User: The target is a ribbon-helix-helix domain-containing protein from Alphaproteobacteria.

Target sequence: MARVIGSDRIRKNVTIGNRRTSVSLEAQVWNGLSDICQREDIGIDALCTSVAERRKESSMASALRVFLLTYFQLVVENIEDSLSAAPHGGMAEDRQAPIPGYLETALQRFASEQERYATADDGSFEAHPAH

Starting minibinder: SRAERKAREARRRHGQMATLRGIRTVLRAYLRGAPDFPDGSPVPIADIRELLSFVEALLRQAEREERAAAQ

A model of the two together, with the target as the first chain:
Amino acid sequence: MARVIGSDRIRKNVTIGNRRTSVSLEAQVWNGLSDICQREDIGIDALCTSVAERRKESSMASALRVFLLTYFQLVVENIEDSLSAAPHGGMAEDRQAPIPGYLETALQRFASEQERYATADDGSFEAHPAH
Amino acid sequence: SRAERKAREARRRHGQMATLRGIRTVLRAYLRGAPDFPDGSPVPIADIRELLSFVEALLRQAEREERAAAQ
Repeated sequence: MARVIGSDRIRKNVTIGNRRTSVSLEAQVWNGLSDICQREDIGIDALCTSVAERRKESSMASALRVFLLTYFQLVVENIEDSLSAAPHGGMAEDRQAPIPGYLETALQRFASEQERYATADDGSFEAHPAH
Repeated sequence: SRAERKAREARRRHGQMATLRGIRTVLRAYLRGAPDFPDGSPVPIADIRELLSFVEALLRQAEREERAAAQ
């Protein structure tokens, strides 16, 4: 007997601009957003507002999921670049520091890629079998 | 000064590995919950799977290097 996993969404109220909005997301997504807030020294309301300002036609929940993925991609790219520079015995210490402005770069990338993710929802670009 | 540089590098690497493990956890949860995105989420499963595979490869390499250094 299998149970549906991922039905444990958590509803939280957040302030976007000047309005309280209810957003329902998986616990893991909330934890990821909280981690971003901690890293960027920003509140959850401000983060959600920044994402909302750049959102086009997706729901707030969907936009936050895409943003979290975009942020993770950026972080992983920077860690990978740091590891690739390591052939010089880790002499790239100035280049591996957490880069101020992850948030700004991630928000710009999120905004730039909104159409790409939206068209993927049409199914026209997703030829892969989903697992 | 050389010892300080090595200690700083070790702390940075630990932080990077902890970050990768946290991301791995969230991405694995994404893949487990993907059928439950009821709003037709535009999150592309292929991109999630690709990033997870990359994170896991980075972690395997870093863990091999730690074992080798401990020998």

Expert: All structures and outcomes here come from computation, not from measurement.

User: How does the binder fare with T19Y and F37E together?

Expert: The pair is predicted to impair binding. In the binder's first helix, Tyr19 keeps threonine's hydrogen bond to target Arg39 and adds contact with target Val75. In the loop, Phe37 lies against target Arg65, whereas Glu37 finds no lasting partner despite its complementary charge. Losing the ring may be the cost, though neither mutation is tested alone.

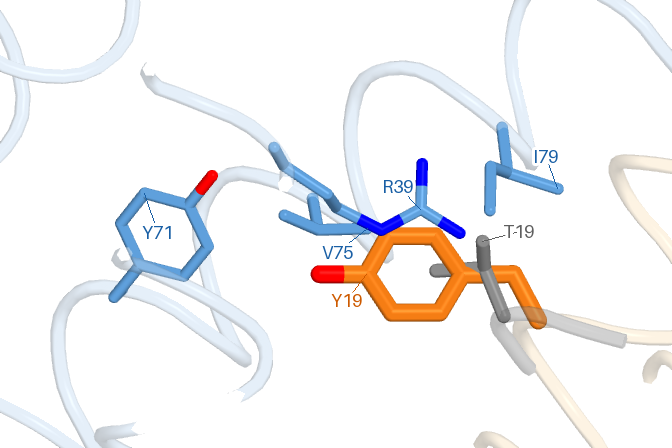
T19Y near target Arg39, Val75 and Ile79, with the old side chain gray, the new one orange and target residues blue. These views use one predicted model apiece and draw its polar contacts as dashes; only those that persist from model to model count as bonds in the text.

User: What about L20W with P42M?

Expert: Predicted affinity falls sharply. Originally, Leu20 meets target Ile79 and Pro42 meets target Tyr117. The variant cannot be placed reliably on the target, so there are no new contacts to explain the drop.

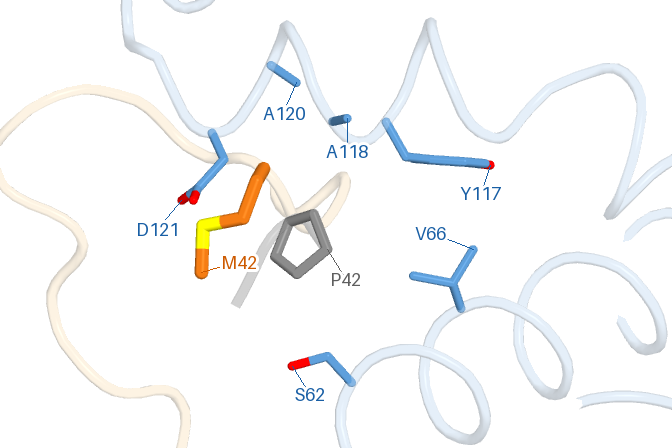
P42M laid onto the earlier pose, near target Ser62, Val66 and Tyr117.

User: And P42I alone?

Expert: It is predicted to be tolerated. This loop position trades target Tyr117 for Ser62 and Val66, apparently an even exchange. The parent sequence, which changes only when a variant comes out ahead, is still the starting design.

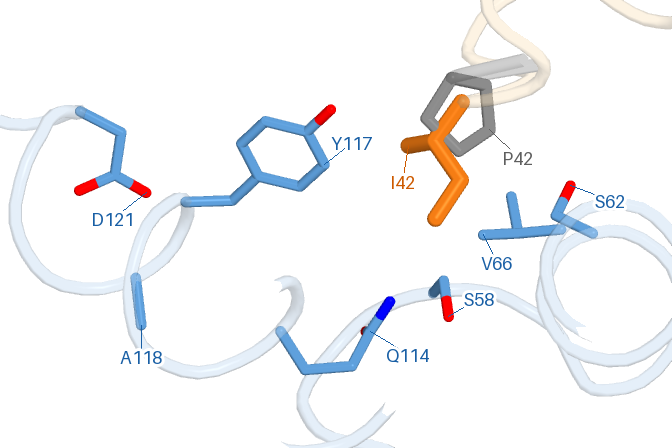
P42I beside target Ser62, Val66 and Tyr117.

User: What happens when L20W is paired with F54K?

Expert: This variant comes out far behind in the prediction. Trp20 spreads beyond target Ile79 to Phe72, Val75 and Val76. In the second helix, Lys54 keeps phenylalanine's contact with target Val76 but loses Glu80. The binder shifts, its Gln16 and Thr19 leave target Ile79, and Gln16 loses a hydrogen bond to target Ser82. Both variants containing Trp20 fare badly, suggesting it is too bulky here, but neither isolates it.

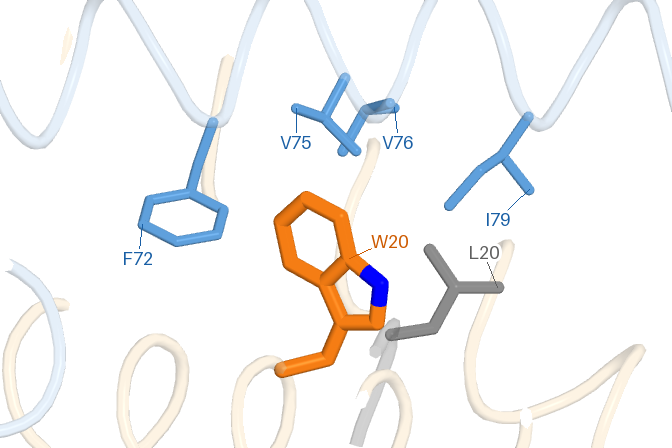
L20W against target Phe72, Val75, Val76 and Ile79.

User: What does A57P do?

Expert: It is predicted to diminish binding. Neither residue has a stable contact with the target, yet the binder's Phe54 loses target Val76 and Glu80. Proline lacks the backbone hydrogen that a helix needs for bonding, so it probably distorts the second helix.

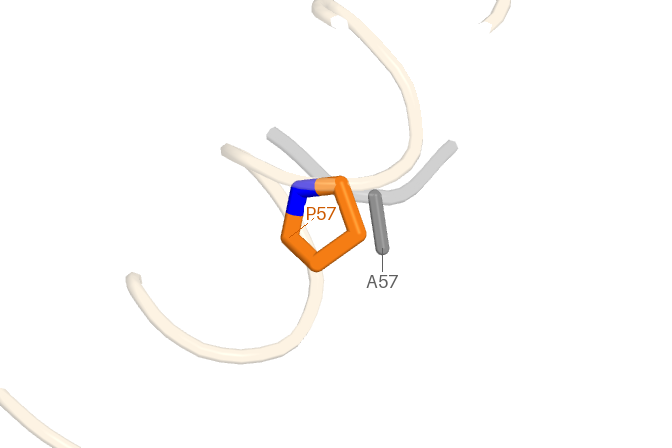
A57P, with no target residue close enough to draw.

User: How about F54R with A62L?

Expert: Together they are predicted to improve binding, and both enter the parent sequence. Arg54 retains contact with target Val76 and forms a salt bridge with Glu80. Leu62 reaches target Leu83, adding a hydrophobic contact that alanine lacks. As the pose shifts, the binder's Leu58 gains target Ile79 while its Thr19 loses it. Either mutation, or both, could account for the gain.

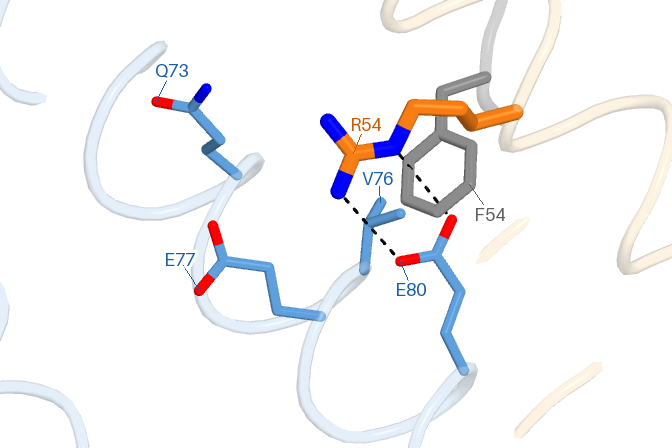
F54R near target Val76 and Glu80.

User: What is the effect of F37W?

Expert: Predicted affinity rises, so Trp37 is carried forward. Like phenylalanine, it rests against target Arg65, but its ring nitrogen can donate a hydrogen bond, and it makes one to target Glu26. The pose adjusts, bringing the binder's Tyr30 against Arg65 too. This site seems to suit an aromatic face with a polar edge.

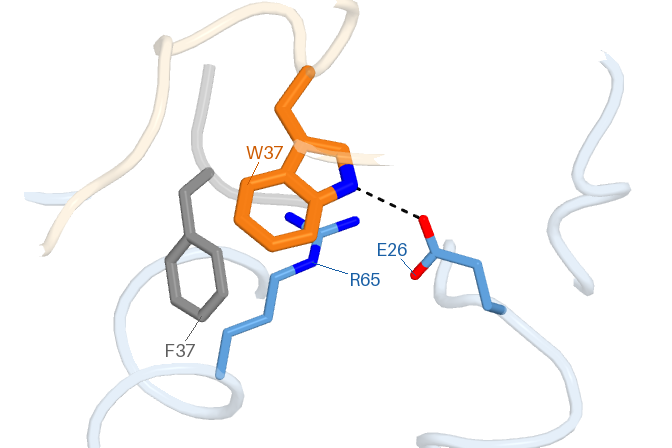
F37W beside target Glu26 and Arg65, with the old binder laid onto the new pose.

User: And P44L?

Expert: It comes out level in the prediction and is not kept. Proline has no consistent partner here, while leucine reaches target Val66 and Tyr117, and neighboring binder residues gain contacts too. The contacts do not explain why this brings no benefit.

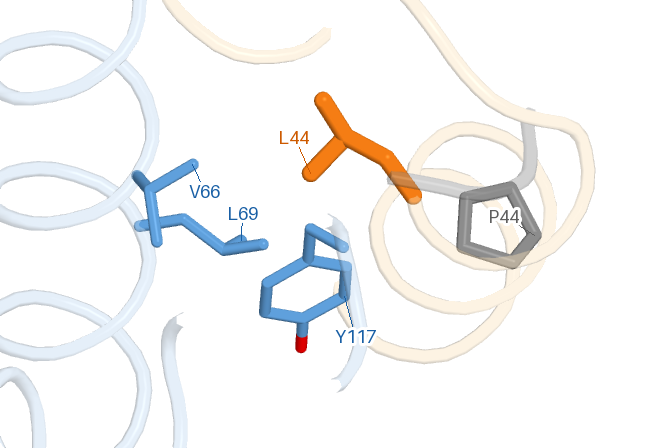
P44L near target Val66, Leu69 and Tyr117.

User: How does Q16Y compare?

Expert: Predicted binding hardly changes, so Gln16 stays. Tyrosine preserves the contact with target Ile79 and the hydrogen bond to Ser82, and extends to Leu83. Glutamine may already supply what matters here.

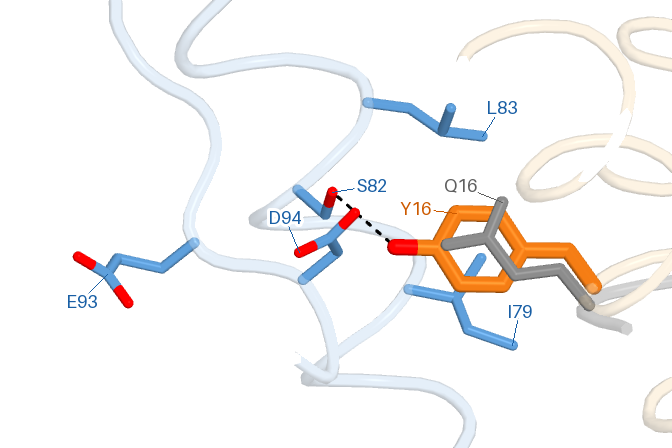
Q16Y beside target Ile79, Ser82 and Leu83.

User: What about L51K with R54E?

Expert: The pair is predicted to be tolerated, without displacing the parent sequence. Leu51 nestles against target Phe72, Gln73 and Val76, while lysine only grazes Gln73. Glu54 replaces the salt bridge with a negative charge near target Glu80. Both changes look unfavorable, and a new contact between binder Arg12 and target Arg95 is no clear explanation. The result cautions against treating that salt bridge as essential.

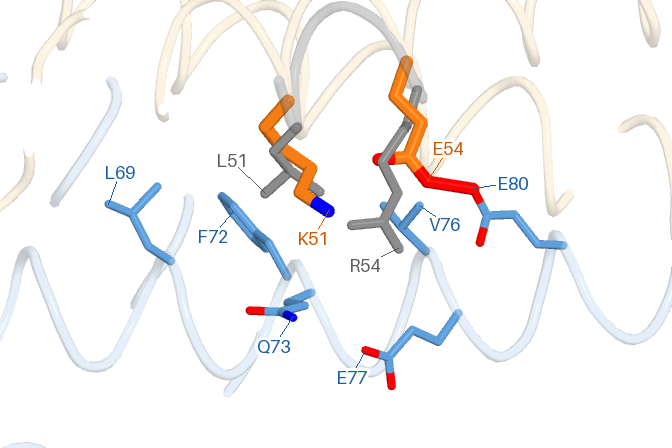
L51K and R54E near target Phe72, Gln73, Val76 and Glu80.

User: What does V55G do?

Expert: Predicted affinity holds steady, and valine stays. In this parent sequence Val55 only brushes target Val76, so there is probably little to lose when glycine removes that contact.

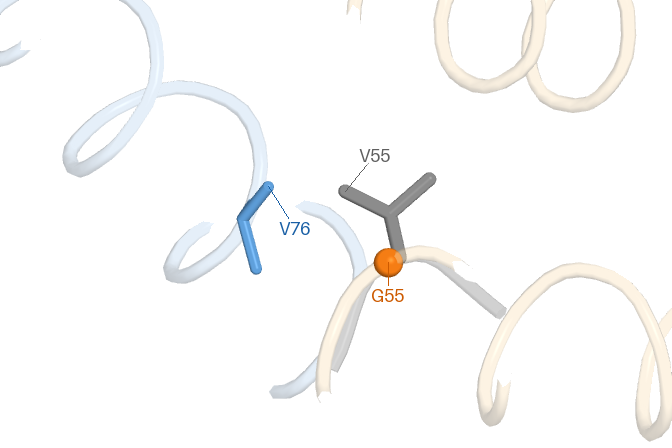
V55G near target Val76.

User: And D36W?

Expert: It is predicted to be neutral and is left out. At the end of the first helix, Asp36 touches target Ile5, whereas tryptophan merely skims target Val4 and Ser7. The large ring appears to find no pocket.

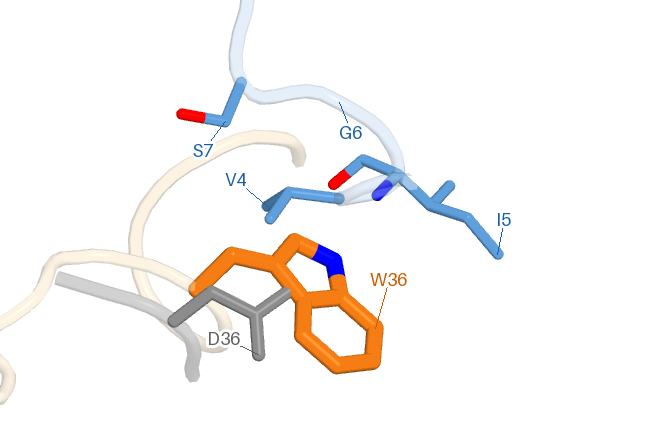
D36W alongside target Val4, Ile5 and Ser7.

User: How does Y30M fare?

Expert: It is predicted to boost binding and joins the parent sequence. Tyr30, in the first helix, contacts target Val29 and Arg65 and hydrogen-bonds to the latter's backbone. Methionine gives up that bond, keeps both neighbors and adds target Leu68. Elsewhere, binder Val26, Pro42 and Val43 gain contacts, while Asp39 loses its hydrogen bond to target Ser59. A flexible nonpolar chain may fit this largely hydrophobic patch better than a rigid ring.

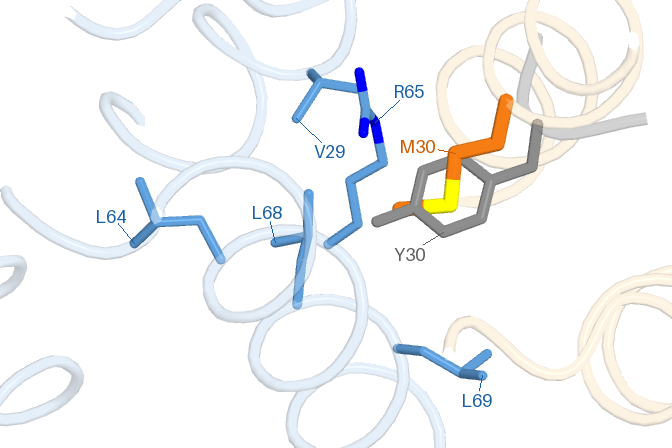
Y30M among target Val29, Arg65 and Leu68.

User: What about R32E with P44L?

Expert: The prediction puts this variant even with the parent sequence, so neither mutation is kept. Glu32 touches target Val4, where arginine has no regular partner, and position 44 moves from target Leu69 to Val66 and Tyr117. However, binder Met30 loses target Leu68, and binder Pro42 loses target Ser58 and Ser62. Gains and losses may cancel.

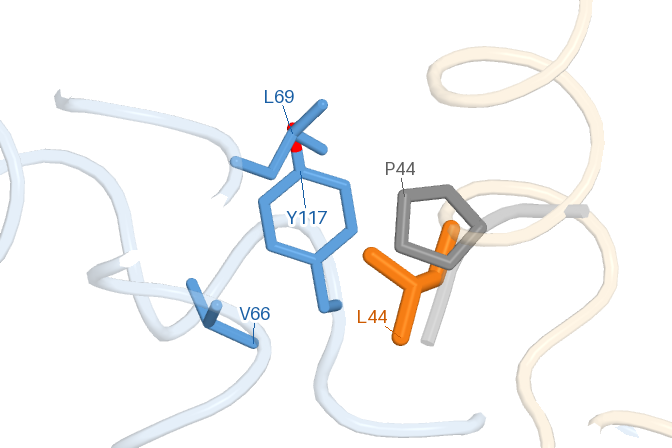
P44L beside target Val66, Leu69 and Tyr117.

User: What happens with L51Y?

Expert: It is predicted to be tolerated, and leucine stays. Tyrosine keeps target Gln73 and Val76 and hydrogen-bonds to Glu77, but gives up Leu69 and Phe72. The binder's Arg54 also loses target Val76. The polar bond may simply offset the lost hydrophobic packing.

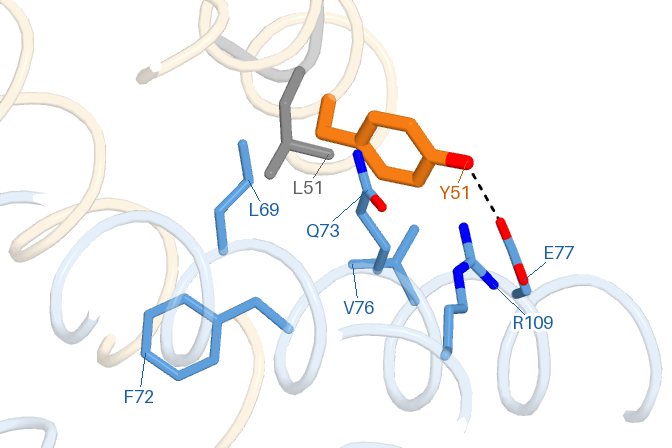
L51Y near target Phe72, Gln73, Val76 and Glu77.

User: And Q61K?

Expert: Predicted affinity is about the same, so it is not adopted. Lysine lies more fully against target Leu83 than glutamine does, but the binder's Leu62 already contacts that residue, perhaps leaving little to gain.

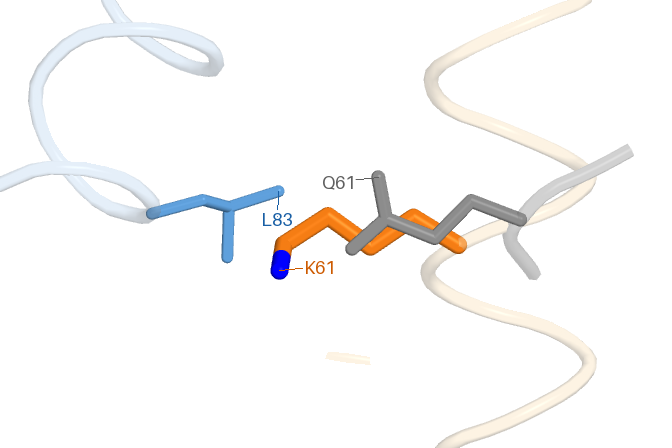
Q61K beside target Leu83.

User: Which design is best overall?

Expert: The one carrying Y30M, F37W, F54R and A62L, which comes out far ahead of the start in the prediction and has a confidently modelled interface.

Its sequence: SRAERKAREARRRHGQMATLRGIRTVLRAMLRGAPDWPDGSPVPIADIRELLSRVEALLRQLEREERAAAQ

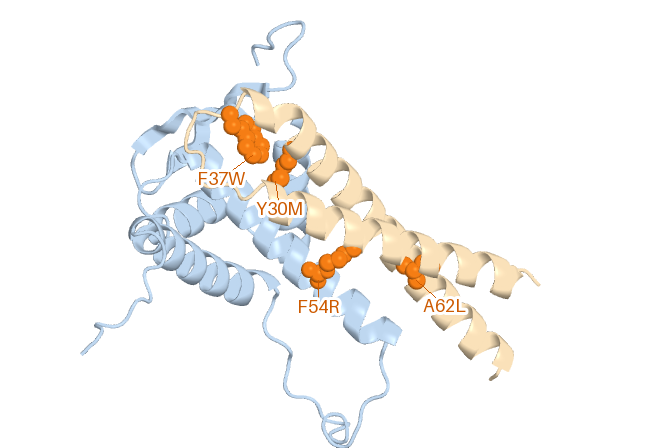
The whole complex, with the target pale blue, the binder pale orange and the side chains changed by Y30M, F37W, F54R and A62L as orange spheres.

User: What does this target want from a binder?

Expert: The predictions favor nonpolar coverage of the target helix bearing Val66, Leu69, Phe72, Val75, Val76, Ile79 and Leu83. The binder supplies Leu20, Ile23 and Val26 from its first helix, Val43 and Pro44 from its loop, and Ile48, Leu51, Leu58 and Leu62 from its second helix. Its Gln16 and Thr19 add hydrogen bonds to target Ser82 and Arg39.

The clearest preferences are flexible, hydrophobic methionine at binder position 30 and aromatic, hydrogen-bonding tryptophan at 37. Arg54 and Leu62 are favored as a pair, although the salt bridge appears dispensable. Positions 16, 36, 44, 51, 55 and 61 accept the replacements tried, and extra contacts there bring no predicted gain.

The predictions argue against proline within the second helix at 57. Less certainly, because the evidence comes from paired mutations, they disfavor bulky tryptophan at 20 and giving up the ring at 37.